# Designing a minibinder against a bacterial DUF3224 protein

Target, a bacterial DUF3224 domain-containing protein: MAGKQIGEFSLKFTTLISSPGPAGDVHRQVIWEGTSTGFGTVFTTTTYSGGSKSGTFSETGTAFLDNGGFLHAIGQGTYESTGTHRWHTTGFLQLSDGRRICHEGDIDLAERSWKGKVFEMS

Starting binder, 90 residues: SILSPILNGNELVPELEVTEEQLDEILYFLFELEDYIVEDHDDDDDDDDFFLQVTIHDDNRVTIRASSRDNGDFLDYIFREIVKILRESE

The two are predicted to dock like this:
């Protein structure tokens, strides 16, 4: 269950990787870079499964904190089309410091962006 | 064409300078292309061992890295379409 909003994230993708999946589907990976409130500079890799309308993704990332430390994140989510080359996302992350957070956002391919809100899990 | 060495060697294309419009067109094509890949899945002997990576650098420069063991026709198609985009949007 999502709790109160604790911040926002704003990412740009830099790399798209396409490869065949084990069931004959197409796996698509994206590398994102940007910032997230309270987490500093973020690098995350998402792997998408499903078609152009909706599906799931897995996520792994690292936050480079302003104090010089870092956190790792692993999670999963879903995406659903909101228009041509646009998707709404919802996801959950397990952080290496024990916290669990969720996030909700939008991908806009024309901007090459993934932006949204971060929530504390309660 | 400018991408012919990729077709023969599954190699990294040196950095390409593109306009914002060319970059958008390339990305749109690649995202739509993945539906076509799924549709043409009849040959179980055909290796599914292909790899296409597009990296966007500063100043609208892109690097394309591609690899295929036995799927050169698919990569050839992709690169022909990209060349068309680059030539049409000069």
């Amino acid at each position: 269950m999502a709790g109160k909003q604790i911040g926002e994230f704003s990412l740009k993708f830099t790399t798209l990787i396409s490869s065949p999946g084990p069931a004959g589907d197409v796996h698509r990976q994206v590398i994102w870079e940007g910032t997230s409130t309270g987490f500093g500079t973020v690098f995350t890799t998402t792997t998408y499964s499903g078609g152009s309308k909706s599906g799931t993704f897995s996520e792994t990332g690292t936050a480079f904190l302003d104090n010089g430390g870092f956190l790792h994140a692993i999670g999963q989510g879903t995406y659903e089309s909101t228009g041509t080359h646009r998707w709404h996302t919802t996801g959950f992350l397990q952080l290496s410091d024990g916290r669990r957070i969720c996030h909700e956002g939008d991908i806009d391919l024309a901007e090459r962006s993934w932006k949204g809100k971060v929530f504390e899990m309660s | 064409s400018i991408l012919s060495p990729i077709l023969n060697g599954n190699e990294l294309v040196p950095e390409l300078e593109v306009t914002e419009e060319q970059l958008d067109e390339i990305l749109y094509f690649l995202f739509e292309l993945e539906d076509y890949i799924v549709e043409d899945h009849d040959d179980d002997d055909d290796d599914d061992d292909f790899f296409l990576q597009v990296t966007i650098h500063d100043d609208n420069r892109v690097t394309i890295r591609a690899s295929s063991r036995d799927n050169g026709d698919f990569l050839d198609y992709i690169f022909r379409e990209i060349v068309k985009i680059l030539r049409e949007s000069e």

The site lay mostly on the target's β-strands. The binder's third strand paired with the target's Thr14 to Ser18, while its first helix covered the target's Phe13, Leu16, Val26 and Arg28 and reached His85, Leu109, Ala110 and Arg112. All structures and binding effects here were computed, not measured, and may be mistaken.

## The pairing strand and its surroundings

Step 1 made the swap p.Val54Trp, at a strand residue whose backbone hydrogen-bonded to the target's Leu16. The modelled complex appeared less stable than with the current lead, still the starting design. No reliable pose emerged, perhaps because the indole was too bulky to fit beside the paired strands.

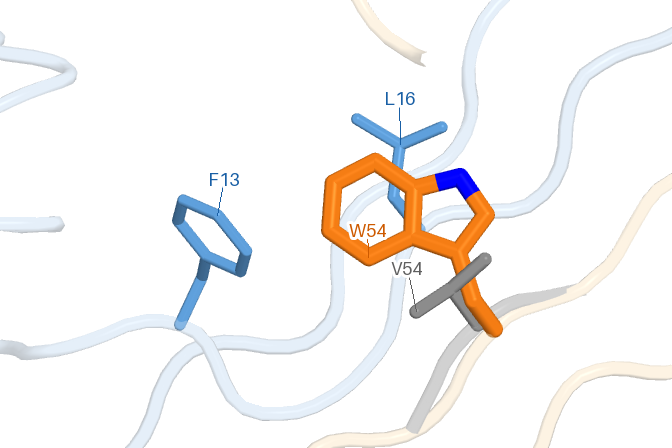
The swap p.Val54Trp by the target's Phe13 and Leu16, with the old side chain gray, the new one orange and target residues blue. Throughout, dashed lines are the polar contacts of just the one model drawn; the text follows the consensus of the predictions, so the two can differ.

Step 2 combined p.Tyr28Arg, p.Asp48Glu and p.Phe51His. The helix residue Tyr28 had rested on the target's His85, Leu109 and Ala110, while Asp48 grazed its Pro20 and Phe51 its Ile17 and Ser18. The variant likely ranked below the current lead as a binder. Its placement was uncertain; arginine may have suited that partly nonpolar patch poorly, but no swap was tested alone.

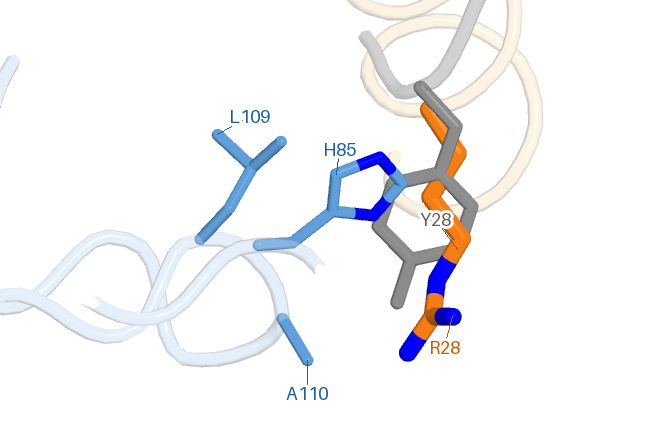
The swap p.Tyr28Arg by the target's His85, Leu109 and Ala110.

Step 3 tried p.Phe51Tyr, adding a hydroxyl to the strand ring that brushed the target's Ile17 and Ser18. The model expected diminished binding. It gave no dependable pose, and such faint contacts did not explain the loss.

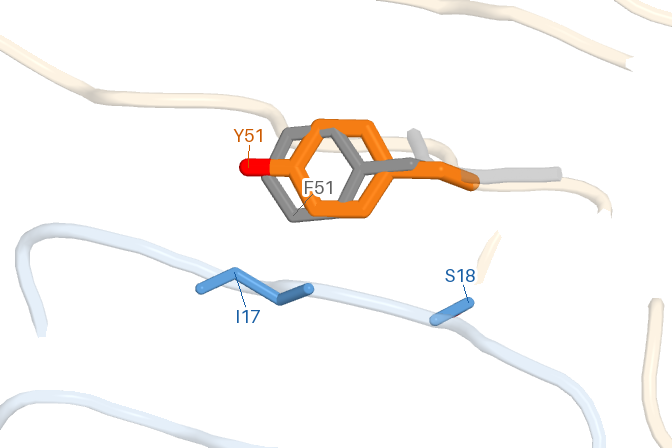
The swap p.Phe51Tyr by the target's Ile17 and Ser18.

Step 4 paired p.Leu23Gln, at a helix residue lying against the target's Arg112, with p.Val54Gln, opposite its Leu16. Predicted affinity was lower. The binder could not be placed with confidence, and either polar amide may have weakened nonpolar packing.

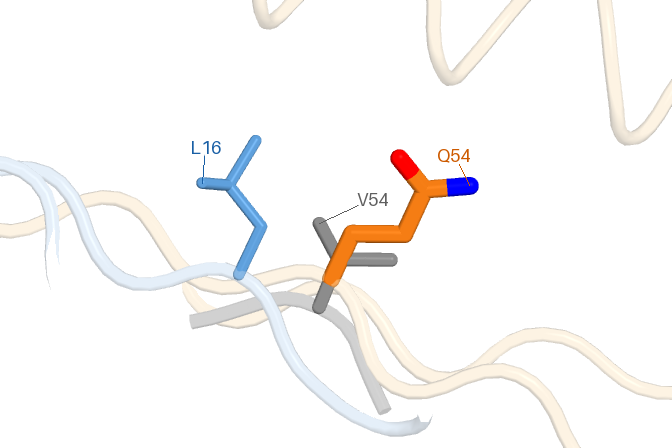
The swap p.Val54Gln by the target's Leu16.

Step 5 joined p.Phe50Leu to p.Val54Ser. The loop residue Phe50 had covered the target's Ser19 and Pro20, and Val54 had paired with its Leu16. The variant plausibly bound far worse, by prediction. Its pose was unresolved; both swaps removed nonpolar surface, and serine favors strands less than valine does.

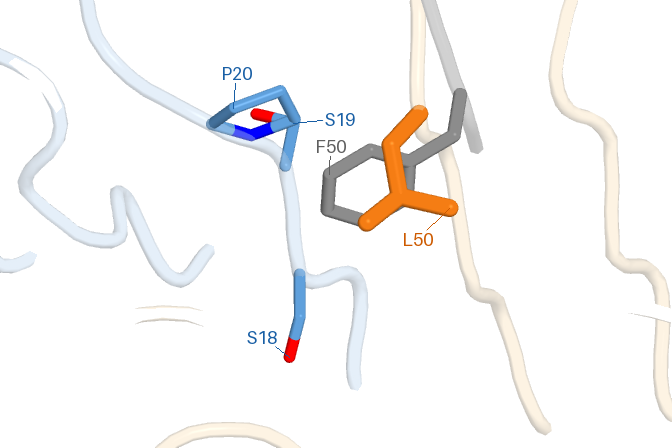
The swap p.Phe50Leu by the target's Ser18, Ser19 and Pro20.

Step 6 introduced p.Phe50Ile, p.Gln53Ile and p.Val54Leu. The old residues had met the target at Ser19 and Pro20, at Thr15 and Ile17, and at Leu16, respectively. The modelled complex appeared more stable, and this variant became the current lead. Ile50 kept the target's Pro20, Ile53 kept its Ile17, Leu54 preserved the backbone pairing, and the binder's Phe51 gained the target's Ser19. Medium aliphatic side chains probably suited this strand, though credit belonged to the set.

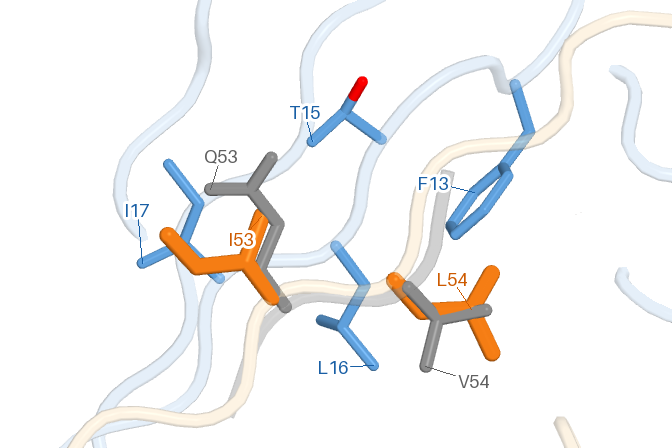
The swaps p.Val54Leu and p.Gln53Ile by the target's Phe13, Thr15, Leu16 and Ile17.

## The helix face

Step 7 combined p.Leu23Phe, p.Phe31Tyr and p.Ile53Phe. Leu23 had touched the target's Arg112 and Ile53 its Ile17; Phe31 had nestled among its Phe13, Leu16, Arg28 and Leu109, with a backbone hydrogen bond to Arg28. The variant likely ranked far below the current lead as a binder. No trustworthy pose remained. Crowding by the new rings or burial of a hydroxyl could have been responsible.

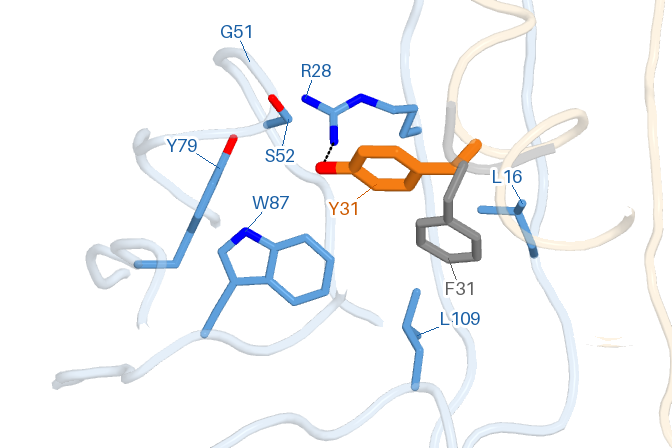
The swap p.Phe31Tyr amid the target's Leu16, Arg28, Gly51, Ser52, Tyr79, Trp87 and Leu109.

Step 8 made p.Asp24Thr and p.Leu30Met. Asp24 had formed a salt bridge with the target's Arg112, while Leu30 touched its Leu16 and made a backbone hydrogen bond to its Arg28. The model expected weaker binding. Thr24 leaned on the target's Ala110, and Met30 held no lasting contact. The binder's Phe31 gained the target's Trp87 but lost its Phe13 and the bond to its Arg28. Either swap could have carried the cost.

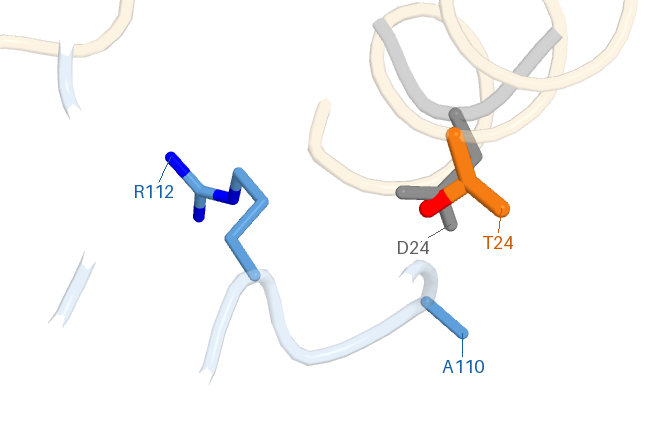
The swap p.Asp24Thr by the target's Ala110 and Arg112.

Step 9 tested p.Leu23Trp, where leucine had lain against the target's Arg112. Predicted affinity was far lower. The pose was unreliable, and together with the glutamine and phenylalanine variants this suggested a need for a compact nonpolar side chain.

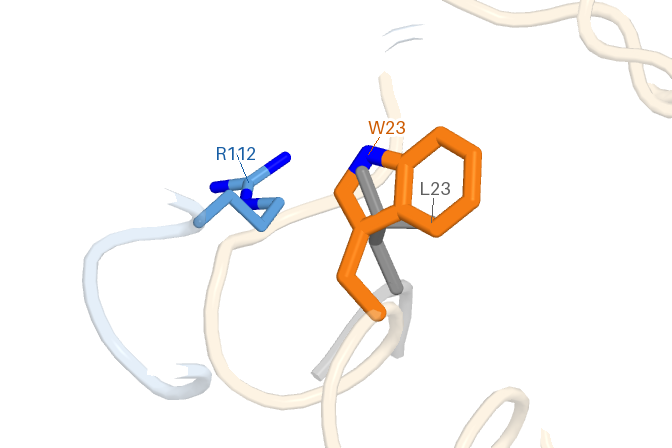
The swap p.Leu23Trp by the target's Arg112, with the variant laid onto the earlier design's pose.

Step 10 shortened an acid salt-bridged to the target's Arg112, through p.Glu20Asp. In the model, the variant plausibly bound about as well, and the current lead stayed. Asp20 kept the bridge, so charge seemed to matter more than reach.

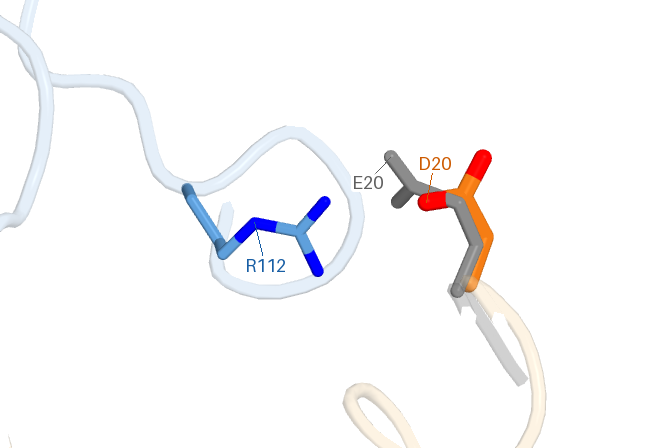
The swap p.Glu20Asp by the target's Arg112.

Step 11 made p.Phe31Leu, replacing the ring that sat among the target's Phe13, Leu16, Arg28 and Leu109. The modelled complex appeared less stable. No convincing pose was found; leucine probably filled this hollow less completely.

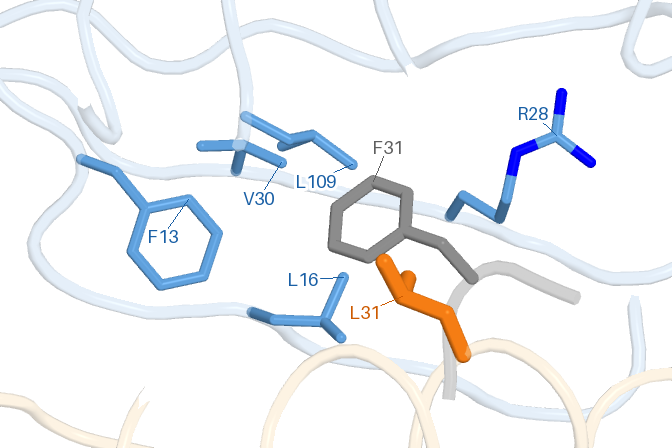
The swap p.Phe31Leu amid the target's Phe13, Leu16, Arg28, Val30 and Leu109.

Step 12 paired p.Pro14Leu, in the binder's second strand and without steady target contact, with p.Asp24Thr, at the acid bridging to the target's Arg112. The variant likely ranked higher as a binder and became the current lead. Leu14 stayed off the interface, and Thr24 again met the target's Ala110. The binder's Phe31, Glu34 and Asp49 gained the target's Trp87, Ser18 and Pro20, respectively, while its Leu30 lost its contacts and its Phe31 left the target's Phe13. Since Thr24 also featured in step 8, the accompanying swap probably made the difference. Replacing proline may have eased the binder's own strand, though neither swap was isolated.

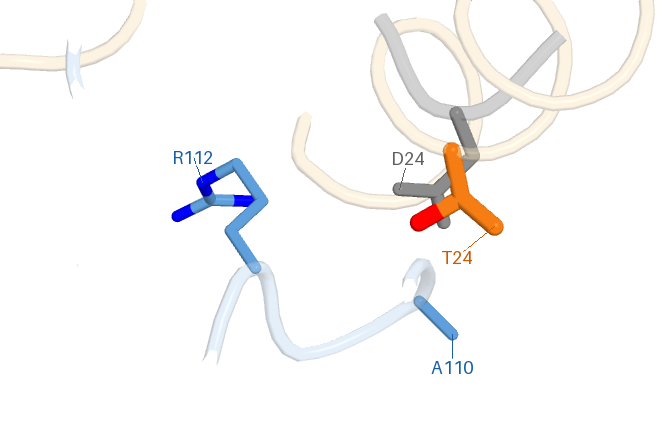
The swap p.Asp24Thr beside the target's Ala110 and Arg112.

Step 13 combined p.Tyr28Phe, p.Phe31Ala and p.Leu54Gln. Tyr28 had touched the target's His85, Leu109 and Ala110, Phe31 its Leu16, Arg28, Trp87 and Leu109, and Leu54 the backbone of its Leu16. The model expected diminished binding. Phe28 kept the same partners, Gln54 stayed paired and also leaned on the target's Leu16, and the binder's Glu32 reached the target's His85. Ala31 made only a backbone hydrogen bond to the target's Arg28, so the missing ring was a likely but unproven cause.

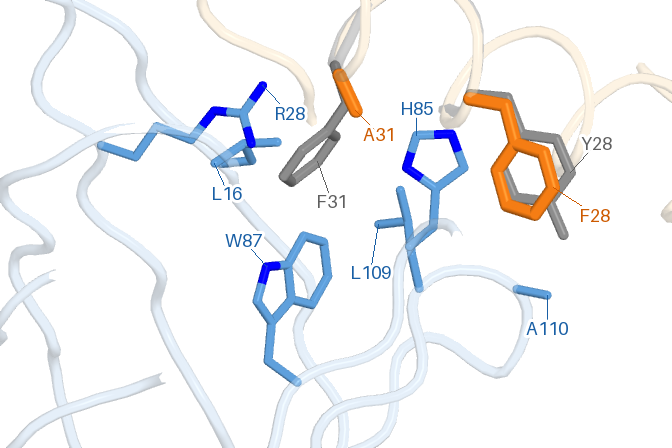
The swaps p.Tyr28Phe and p.Phe31Ala by the target's Leu16, Arg28, His85, Trp87, Leu109 and Ala110.

Step 14 tried p.Tyr28Trp, enlarging the ring on the target's His85, Leu109 and Ala110. Predicted affinity was lower. Trp28 lost the target's Ala110, while the binder's Phe31, Ile37 and Ile56 picked up the target's His85, Pro20 and Arg112, respectively. The larger ring may have nudged the binder into a poorer fit despite these additions.

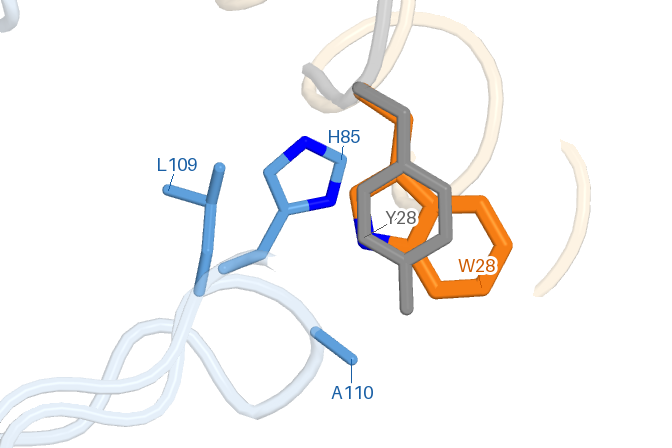
The swap p.Tyr28Trp by the target's His85, Leu109 and Ala110.

## The acidic loop and the region around the target's Val26

Step 15 made p.Asp44Glu and p.Asp46Glu, at loop positions with no persistent target contact. By prediction, the variant plausibly bound about the same, and the current lead was retained. Neither glutamate engaged the target, so the extra length probably changed little.

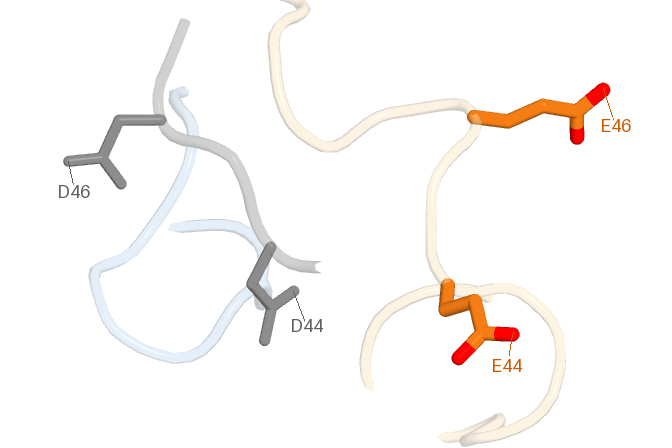
The swaps p.Asp44Glu and p.Asp46Glu, with the old binder laid onto the new pose and no target residue near enough to draw.

Step 16 tested p.Asp48Tyr, at another loop residue that then lacked steady target contact. The modelled complex appeared more stable, making this the current lead. Tyr48 settled against the target's Ser19 and Val26 and formed a backbone hydrogen bond with its Gly24, while the binder's Asp49 left the target's Pro20. The ring probably anchored the loop on a surface that offered an acid little.

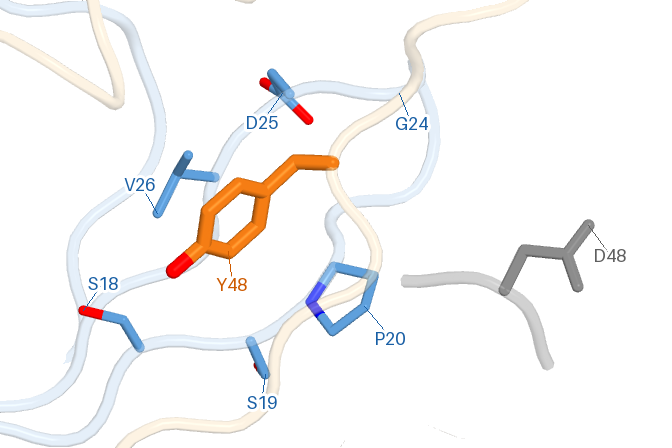
The swap p.Asp48Tyr by the target's Ser18, Ser19, Pro20, Gly24, Asp25 and Val26, with the old binder laid onto the new pose.

Step 17 made p.Glu34Leu, at a helix residue that had touched the target's Val26 and formed a salt bridge with its Arg28. The variant likely ranked above the current lead as a binder and replaced it. Leu34 fitted among the target's Leu16, Ser18, Val26 and Arg28. The binder's Asp35 took over the bridge and touched the target's Ser52, and its Ile37 reached the target's Asp25. The binder's Phe31 and Tyr48 lost the target's Arg28 and Ser19, respectively. Leucine apparently filled a largely nonpolar spot while its neighbor supplied the charge.

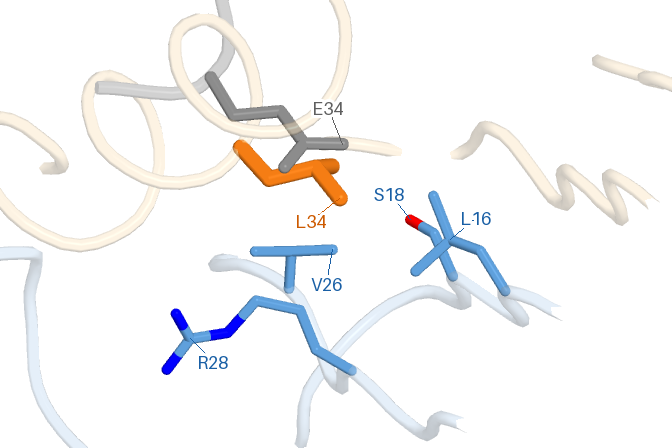
The swap p.Glu34Leu amid the target's Leu16, Ser18, Val26 and Arg28.

## The whole interface

The best design came from step 17 and carried p.Pro14Leu, p.Asp24Thr, p.Glu34Leu, p.Asp48Tyr, p.Phe50Ile, p.Gln53Ile and p.Val54Leu. It was predicted to bind far better than the start, with a confidently modelled interface.

Its sequence: SILSPILNGNELVLELEVTEEQLTEILYFLFELLDYIVEDHDDDDDDYDIFLILTIHDDNRVTIRASSRDNGDFLDYIFREIVKILRESE

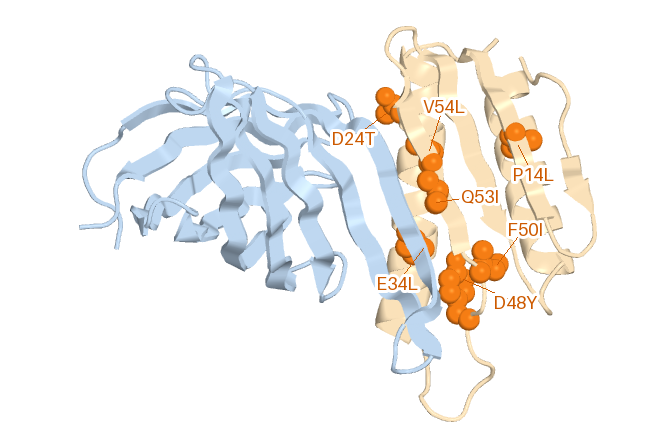
The final complex, with the target pale blue, the binder pale orange and side chains differing from the start as orange spheres.

The predictions favored backbone pairing of binder positions 52, 54 and 56 with the target's Ser18, Leu16 and Thr14, with medium aliphatic side chains at 53 and 54. On the binder's helix, they favored Phe31 against the target's Phe13, Leu16 and Leu109, Tyr28 on its His85, Leu109 and Ala110, Leu34 between its Leu16 and Val26, and Leu23 and Leu27 against its Arg112. Acids at binder positions 20 and 35 paired with the target's Arg112 and Arg28, and the binder's Tyr48 tied the loop to the target's Gly24 to Val26.

The predictions argued against tryptophan at binder positions 23, 28 or 54, a smaller side chain at 31, and tyrosine at 51. Polar residues at 23 or 54 also looked unfavorable, though they were only tried alongside other swaps.